A binder for this site on a FeoA family protein from Thermococcaceae faced a mixed chemical problem. Exposed valine, methionine and proline side chains lay right beside a helix studded with arginine and lysine. Covering greasy groups is generally favorable, but taking water away from charged ones has a cost, and here a single small protein had to deal with both.

The target sequence was: MERLREALPLSKAREGILRIVHIAQEDVRTLRKLVSMGIMPGRRVEVLHRFPSYVIRVGNTTVALGEEVAGKIYVAAAKGEEET

The starting design, a three-helix minibinder of 85 residues, was: SEEEAREISANFQREFLPLAIKELEGSPPSPNIEKNGKLLKERLEILEKAGGKPLTKKQIKKVDKLIAKAAKTYNKIDAEEAAAQ

This is the structural model for those sequences.
């Protein structure tokens, strides 16, 4: 098994700075809302809390997500940004 | 790289935004639908003007501003709905 930098659902990601790799949401209306707010592949997100709801920062905007939606947004660690 | 990440986002938008706009046009009209549709159309125009080339810094700023406006609209709608319950 190749050791890729693994993407995981946002709902399982730790707090911190991540990058969106892929969105598995198939409903066009839901995906439109996410993309309208800047949630799309290639964007950085910061996970601020995971309880009681998933709260993320994208750009200058804070967005609260339900668990189902957060489970369809795949993220990976931002390239080299966590290491000093 | 950050440049590669920006190209990923731009290409995703070039493919998806036309579909998102068509979906909105099928929705019952409302002020929020019209505002969000206008914002998406403005984003798509910027991407089309770039002609598939990487966006300039000025174009990136314009896109980010439009995103922020749309995000404010959605957050306001969500807050109003929560207060109404």
């Amino acid at each position: 098994m190749e050791r890729l930098r693994e993407a995981l659902p946002l709902s399982k990601a730790r707090e911190g700075i991540l990058r969106i790799v892929h969105i598995a949401q198939e409903d066009v209306r839901t995906l439109r809302k996410l993309v309208s707010m800047g949630i799309m592949p290639g964007r950085r997100v910061e996970v601020l809390h995971r309880f009681p709801s998933y709260v993320i920062r994208v750009g200058n905007t804070t967005v609260a997500l339900g668990e189902e939606v957060a489970g369809k947004i795949y993220v990976a660690a931002a390239k080299g940004e966590e290491e000093t | 790289s950050e440049e590669e990440a920006r190209e990923i986002s731009a290409n995703f938008q070039r493919e998806f935004l036309p579909l998102a706009i068509k979906e909105l046009e099928g929705s019952p009209p409302s002020p929020n639908i019209e505002k969000n549709g206008k914002l998406l159309k403005e984003r798509l125009e910027i991407l089309e003007k770039a002609g598939g080339k990487p966006l300039t810094k000025k174009q990136i700023k314009k896109v980010d501003k439009l995103i922020a406006k749309a995000a404010k609209t959605y957050n306001k709608i969500d807050a109003e709905e929560a207060a109404a319950q």

A script chose the changes, and each trial was built on and compared with the current lead, the best design up to that point. Every structure and effect on binding described here was computed, not measured in an experiment. Residues belong to the binder unless marked as the target's.

The first trial combined S9A+E23R+I67K, and the model expected binding to fall steeply. No reliable pose emerged, leaving only the old contacts as clues. In helix 1, S9 had hydrogen-bonded to the backbone of target P41, and E23 had formed salt bridges with target R29 and R32. In helix 3, I67 had rested on target M37 and G38. Pointing an arginine at other arginines was a plausible liability, though any of these changes could have contributed.

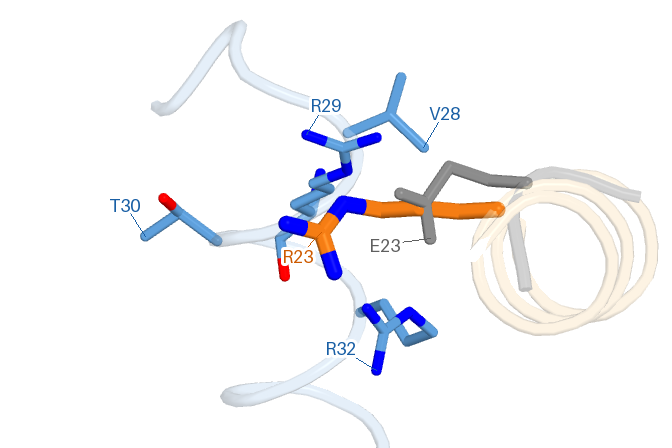
E23R overlaid on the earlier pose, with the old side chain in gray, the new one in orange, and target V28, R29, T30 and R32 in blue. These views use one predicted model apiece and draw its polar contacts as dashes; the text follows the consensus of the predictions, so the two can differ.

In trial 2, E4L+F16Y was predicted to strengthen the complex. Position 4 made no lasting contact with the target in either form. Y16 kept the old ring's packing against target L31, R32 and V35, gave up target V28, and added a hydrogen bond to the backbone of target R32. The new hydroxyl may have helped, although it was never tested alone. Both changes were carried forward into the current lead.

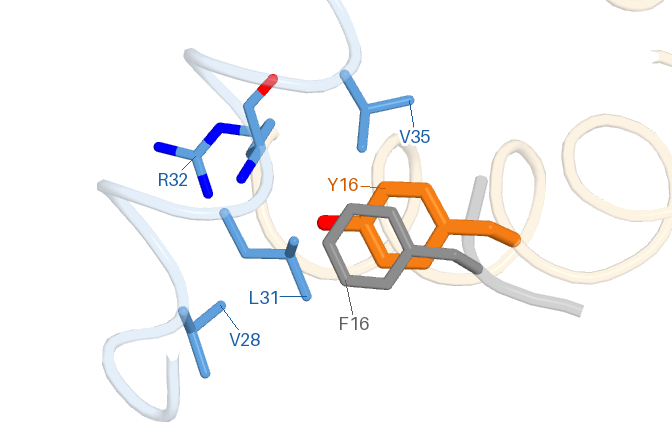
F16Y among target V28, L31, R32 and V35.

Next, A20I+A70S left the modelled binder about as sticky toward the target as before. The larger I20 still lay against target R32 and also reached target V35, while S70 sat on target S36 as alanine had. Nearby Y16 lost its contacts with target R32 and V35, so gains and losses may have cancelled. Neither change was kept.

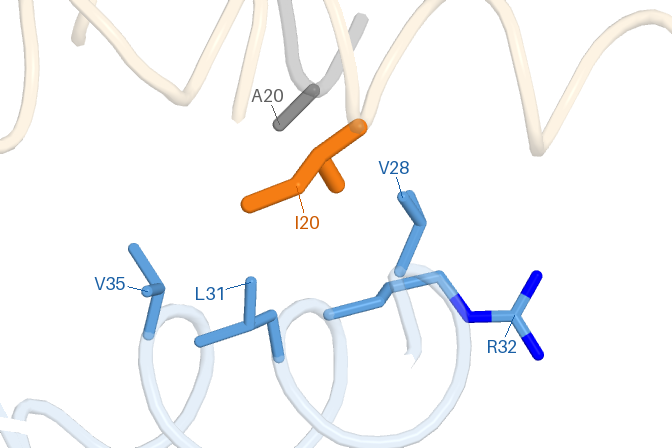
A20I beside target V28, L31, R32 and V35.

For E48K+A70S+D78E in trial 4, the model expected binding to fall. Position 48 in helix 2 stayed off the interface, S70 still met target S36, and the longer E78 preserved the salt bridge to target K33. Y16 again lost its hold on target R32, but contacts at the changed positions offered no clear explanation.

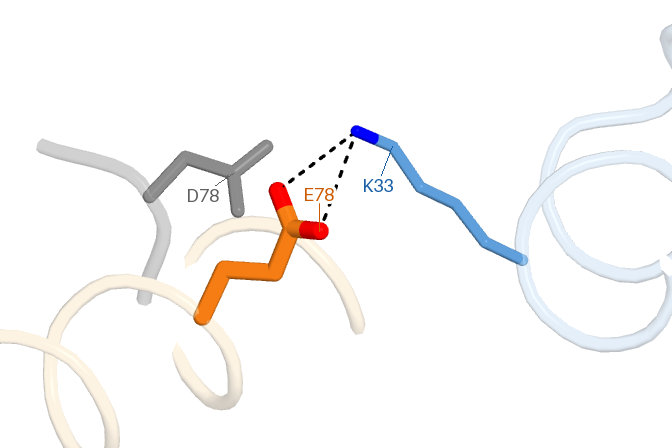
D78E next to target K33.

Trial 5, L19I+N36L+Y74H, was expected to strengthen the complex. I19 reached target V28, where leucine had made no consistent contact, and L36 in helix 2 just grazed target S36. The smaller H74 kept tyrosine's packing on target K33 and M37, let go of target S36, and hydrogen-bonded to target R32. Elsewhere, F12 picked up target I23 and L17 picked up target V35, although Y16 lost its backbone hydrogen bond. Broader nonpolar packing along helix 1 may explain the gain. All three changes joined the current lead.

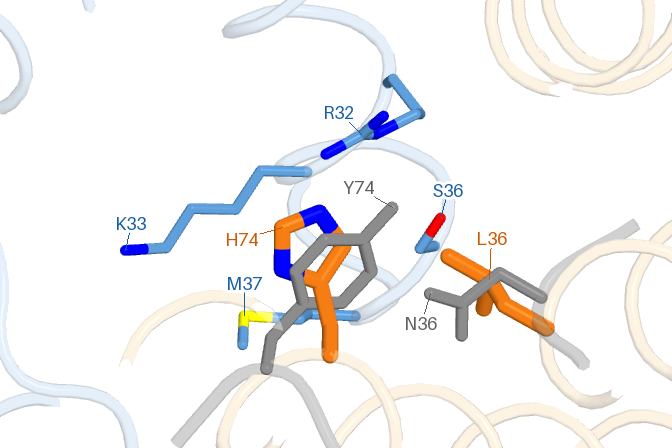
Y74H and N36L with target R32, K33, S36 and M37.

In trial 6, I8M+L24F+E81R made the binder far less sticky in the prediction. M8 added target V21 to its contact with target P41, and F24 stayed on target R32. R81 lost the salt bridge that glutamate had made with target R29, and H74 lost its hydrogen bond to target R32. Extra bulk and positive charge near these arginines may have been unwelcome.

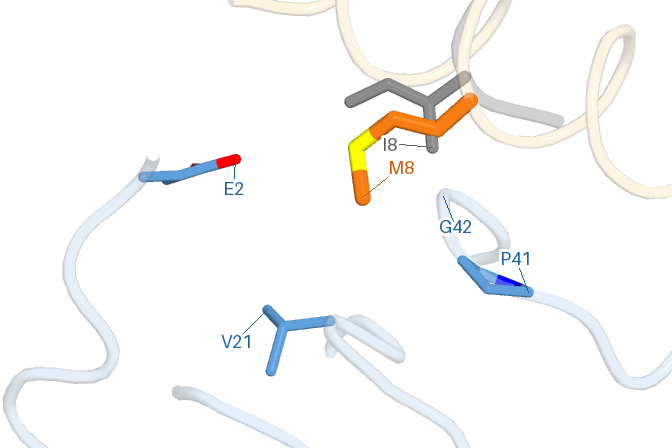
I8M near target V21, P41 and G42.

With R6K+S9G+D78S in trial 7, computed binding fell sharply. Position 6 had no regular partner before or after. Serine 9 had packed on target M40 and bonded to the backbone of target P41, whereas glycine only skimmed them, and S78 gave up the salt bridge to target K33. Either loss could have mattered, as could glycine's tendency to loosen a helix.

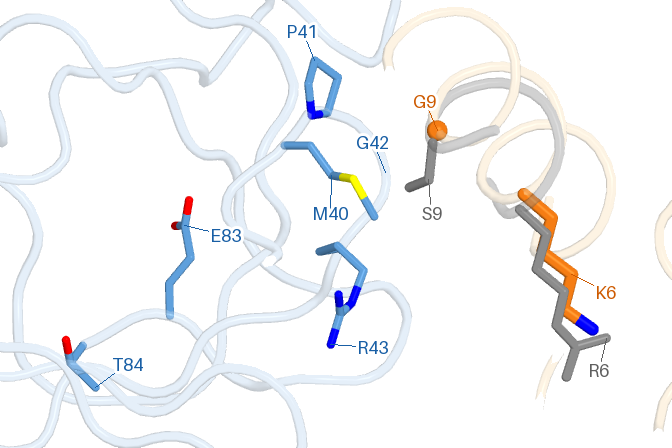
S9G and R6K with target M40, P41, G42, R43, E83 and T84.

The eighth trial, S9D+L40I+E81D, was predicted to weaken the complex greatly. D9 traded the hydrogen bond to the target P41 backbone for a salt bridge with target R43. In helix 2, I40 kept only a glancing contact with target S36, and the shorter D81 no longer reached target R29. The new charge pairing apparently could not make up for what was disturbed.

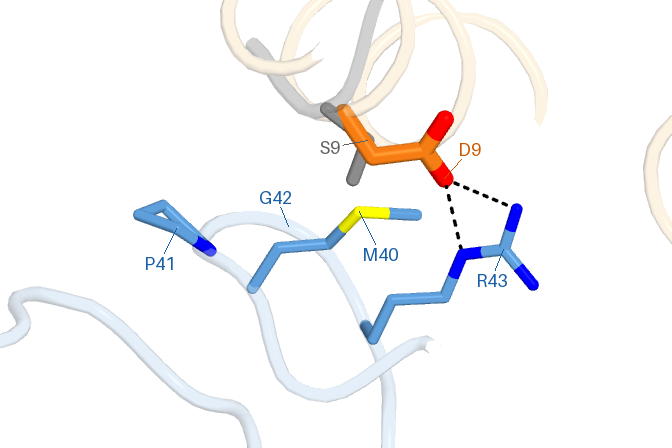
S9D beside target M40, P41, G42 and R43.

As modelled in trial 9, Q13Y+E23Q rendered the binder much less sticky. Glutamine 13 had rested on target M40, which the tyrosine hardly reached. Q23 still lay against target V28, R29 and R32, but a hydrogen bond to target R32 replaced the salt bridges. Since glutamine has nearly the shape of glutamate, this suggested that the charge at 23 mattered, with the caveat that position 13 changed too.

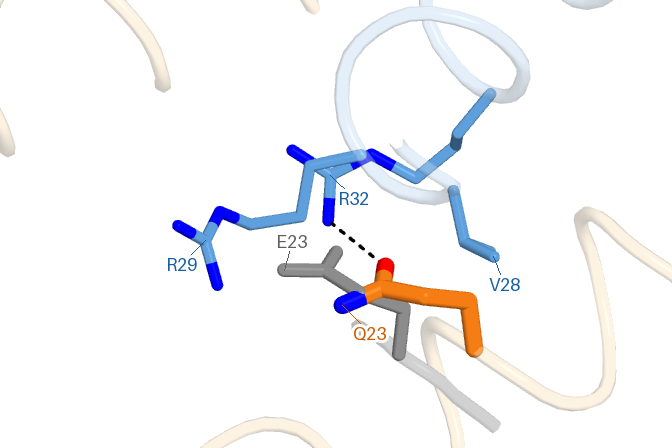
E23Q facing target V28, R29 and R32.

For Q13R+L36F in trial 10, the model expected a large drop in binding. It could not place the binder with confidence, so the new contacts were unknown. Arginine brought a charge to the position that had covered target M40, and phenylalanine added a rigid ring where leucine had brushed target S36. Either might have fitted poorly.

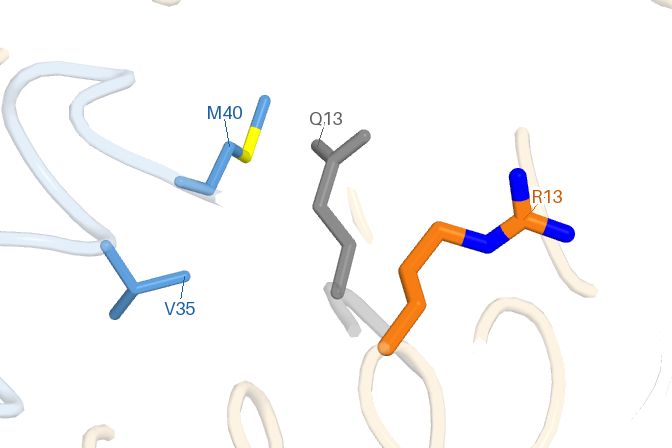
Q13R overlaid on the earlier pose, with target V35 and M40.

In trial 11, S9Q+G37A+R43I was expected to leave the complex far weaker. The binder's R43, in helix 2, had hydrogen-bonded to the backbone of target V35 and S36, much as S9 had to that of target P41. Neither replacement held on to the target, position 37 stayed out of contact, and the pose shifted. Bonds to a backbone demand precise geometry, so these may have helped to set the binder's position.

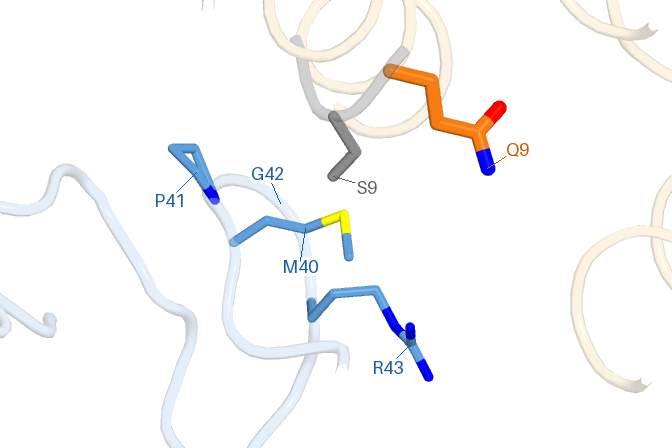
S9Q with target M40, P41, G42 and R43.

Then came A20L+H74M, which made the modelled binder less sticky. L20 added target V35 to its contact with target R32. M74 preserved the packing on target K33 and M37, but not histidine's hydrogen bond to target R32. S9, F12 and L17 also lost contacts, hinting that helix 1 sat less snugly.

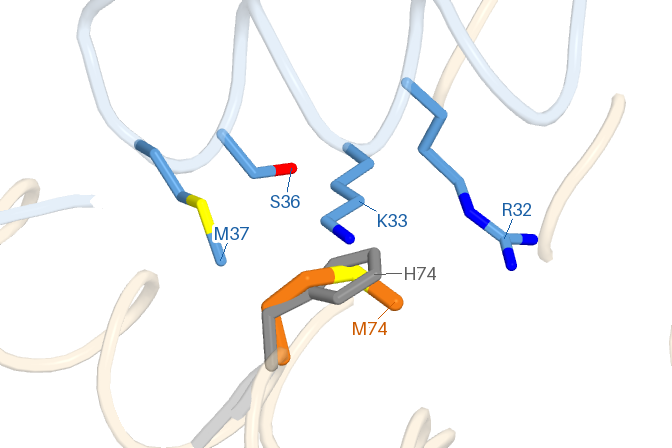
H74M among target R32, K33, S36 and M37.

For E2R+A20R+R43I in trial 13, predicted binding fell steeply. No dependable pose was found. The binder's E2 had only grazed target T84, but A20 had sat directly against target R32, where another arginine would probably be repelled. Isoleucine at 43 also had no side-chain donor to offer the target's backbone.

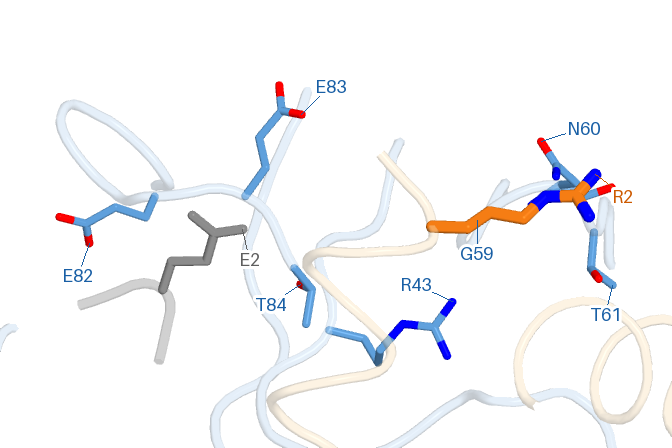
E2R overlaid on the earlier pose, near target R43, N60, T61 and T84.

Trial 14, A20K+L24Q, was predicted to weaken the complex severely. This variant also lacked a trustworthy pose. A20 and L24 had given target R32 a nonpolar surface to lie on, which suits the hydrocarbon stretch of an arginine. Replacing that surface with a like charge and a polar amide probably spoiled the fit.

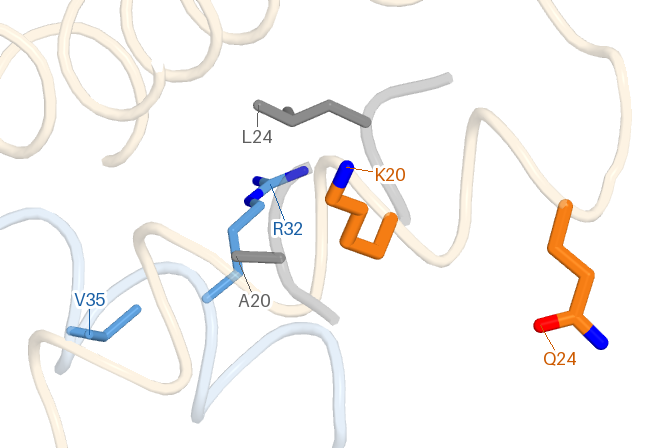
A20K and L24Q overlaid on the earlier pose, beside target R32 and V35.

In trial 15, A70L+N75I left the binder less sticky by the model's estimate. L70 still met target S36, while I75 lost asparagine's faint contact with target M37. Y16 gained hydrogen bonds to the target's backbone, but S9, F12 and L17 lost their packing on target M40, I23 and V35, respectively. Added bulk on helix 3 may have altered how helix 1 was seated.

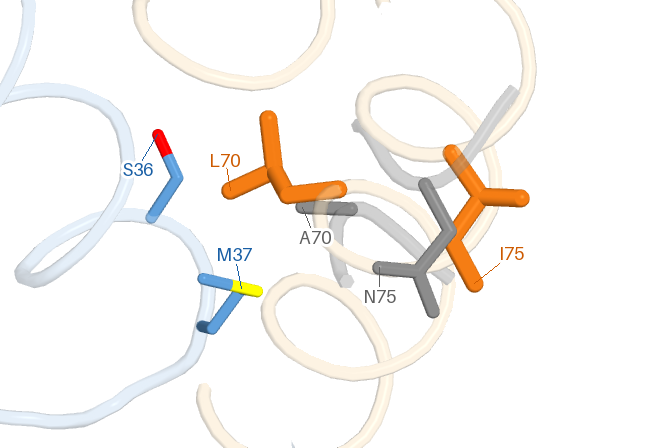
A70L and N75I beside target S36 and M37.

For I77V+E81V in trial 16, the model expected binding to hold roughly level. V77 skimmed target R32 as isoleucine had, and V81 gave up the salt bridge to target R29. That bridge therefore seemed dispensable, perhaps because a charge pair near the end of a helix competes with plenty of water. The current lead stayed in place.

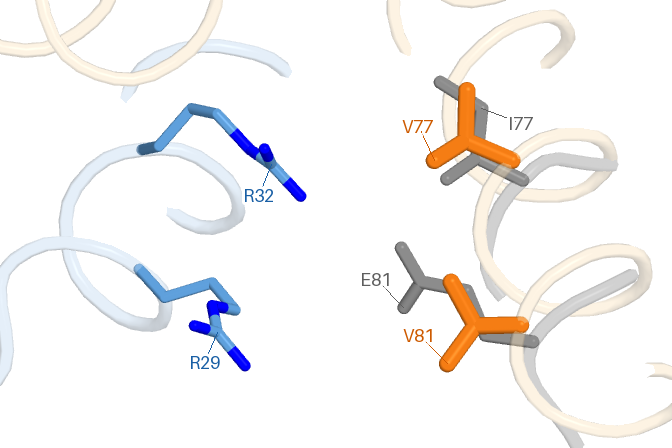
E81V and I77V with target R29 and R32.

L36G+A71M, in trial 17, was expected to weaken the complex considerably. G36 lost a light contact with target S36, and M71 lay on target M37 and T61 as alanine had. Nearby H74, however, left target K33 and M37 for target R32 and S36. Methionine may have crowded this corner, or glycine may have destabilized helix 2.

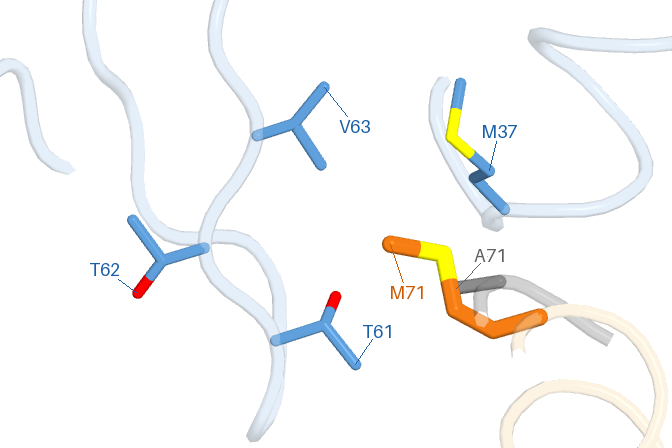
A71M with target M37, T61, T62 and V63.

In trial 18, F12W+I19V made the binder about equally sticky in the prediction. W12 kept phenylalanine's contacts with target I23, V35, M40 and P41 and added target L31, while V19 still reached target V28. The hydrophobic patch appeared to accept a larger ring, but the pair brought no clear benefit and was not kept.

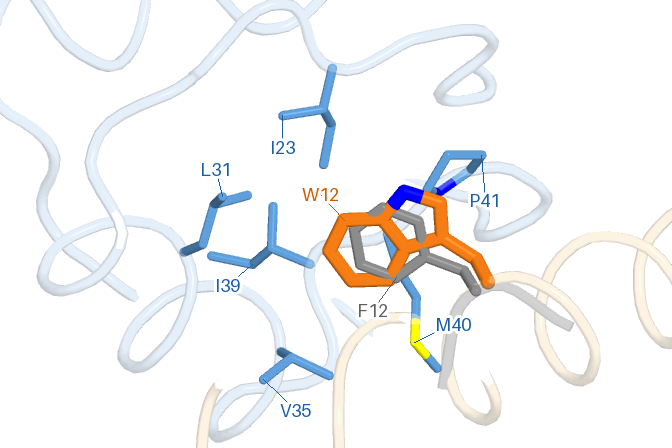
F12W among target I23, L31, V35, I39, M40 and P41.

For S1A+L4Y+I77A in trial 19, the model expected binding to fall sharply. At the binder's tip, A1 gained a contact with target E81, and position 4 remained without a partner. A77 lost its slight touch on target R32, and neighboring D78 lost its salt bridge to target K33. That bridge may have mattered, but the contacts did not readily explain so large a drop.

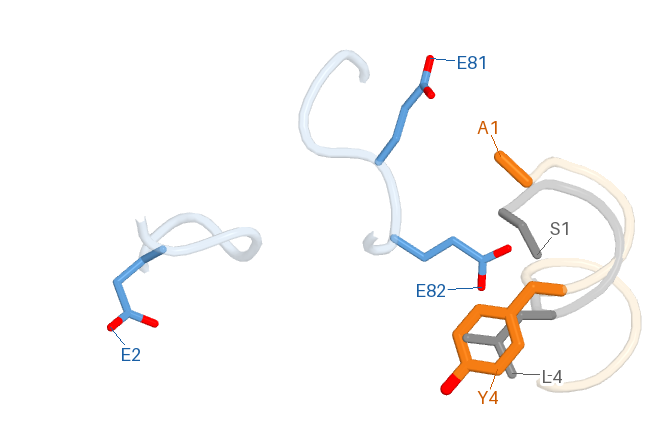
S1A and L4Y with target E2, E81 and E82.

The best design overall came from trial 5 and carried E4L+F16Y+L19I+N36L+Y74H. Its predicted binding was far better than that of the starting design, and its interface was modelled with confidence.

Its sequence was: SEELAREISANFQREYLPIAIKELEGSPPSPNIEKLGKLLKERLEILEKAGGKPLTKKQIKKVDKLIAKAAKTHNKIDAEEAAAQ

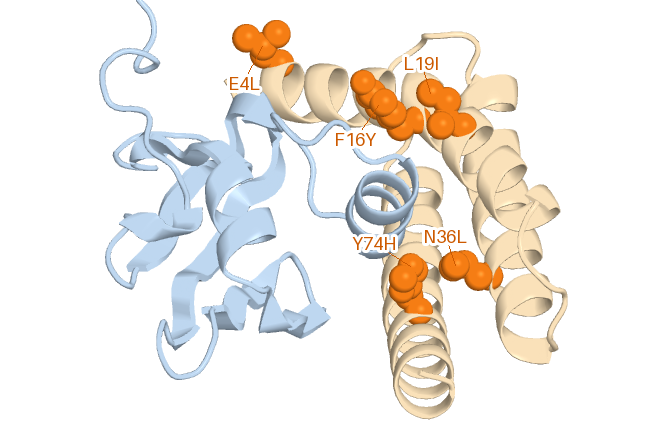
The whole final complex, with the target in pale blue, the binder in pale orange, and side chains that differ from the start as orange spheres.

Because changes always came in groups, what this target wants at any one position remains an inference. The predictions favored a nonpolar stripe along helix 1, with an aromatic ring at 12 over target I23, V35, M40 and P41. Around it, I8 covered target P41, Y16 met target L31, L17 met target V35, and a branched side chain at 19 reached target V28. Neutral Q13 lay on target M40, and I67 covered target M37 and G38 from helix 3.

They also favored well-placed polar partners: a small hydrogen-bond donor, serine, at 9 and arginine at 43 for the target's backbone, glutamate at 23 for target R29 and R32, and an acid at 78 for target K33. Histidine at 74 combined packing with a hydrogen bond to target R32, whereas the acid at 81 appeared optional. Positions 20 and 24 did best as aliphatic supports for target R32, and 70 and 71 as small residues.

The predictions disfavored variants that put positive charge near the target's arginines, removed the donors at 9 or 43, introduced glycine into a helix, or added bulk where helix 3 approached target S36 and M37.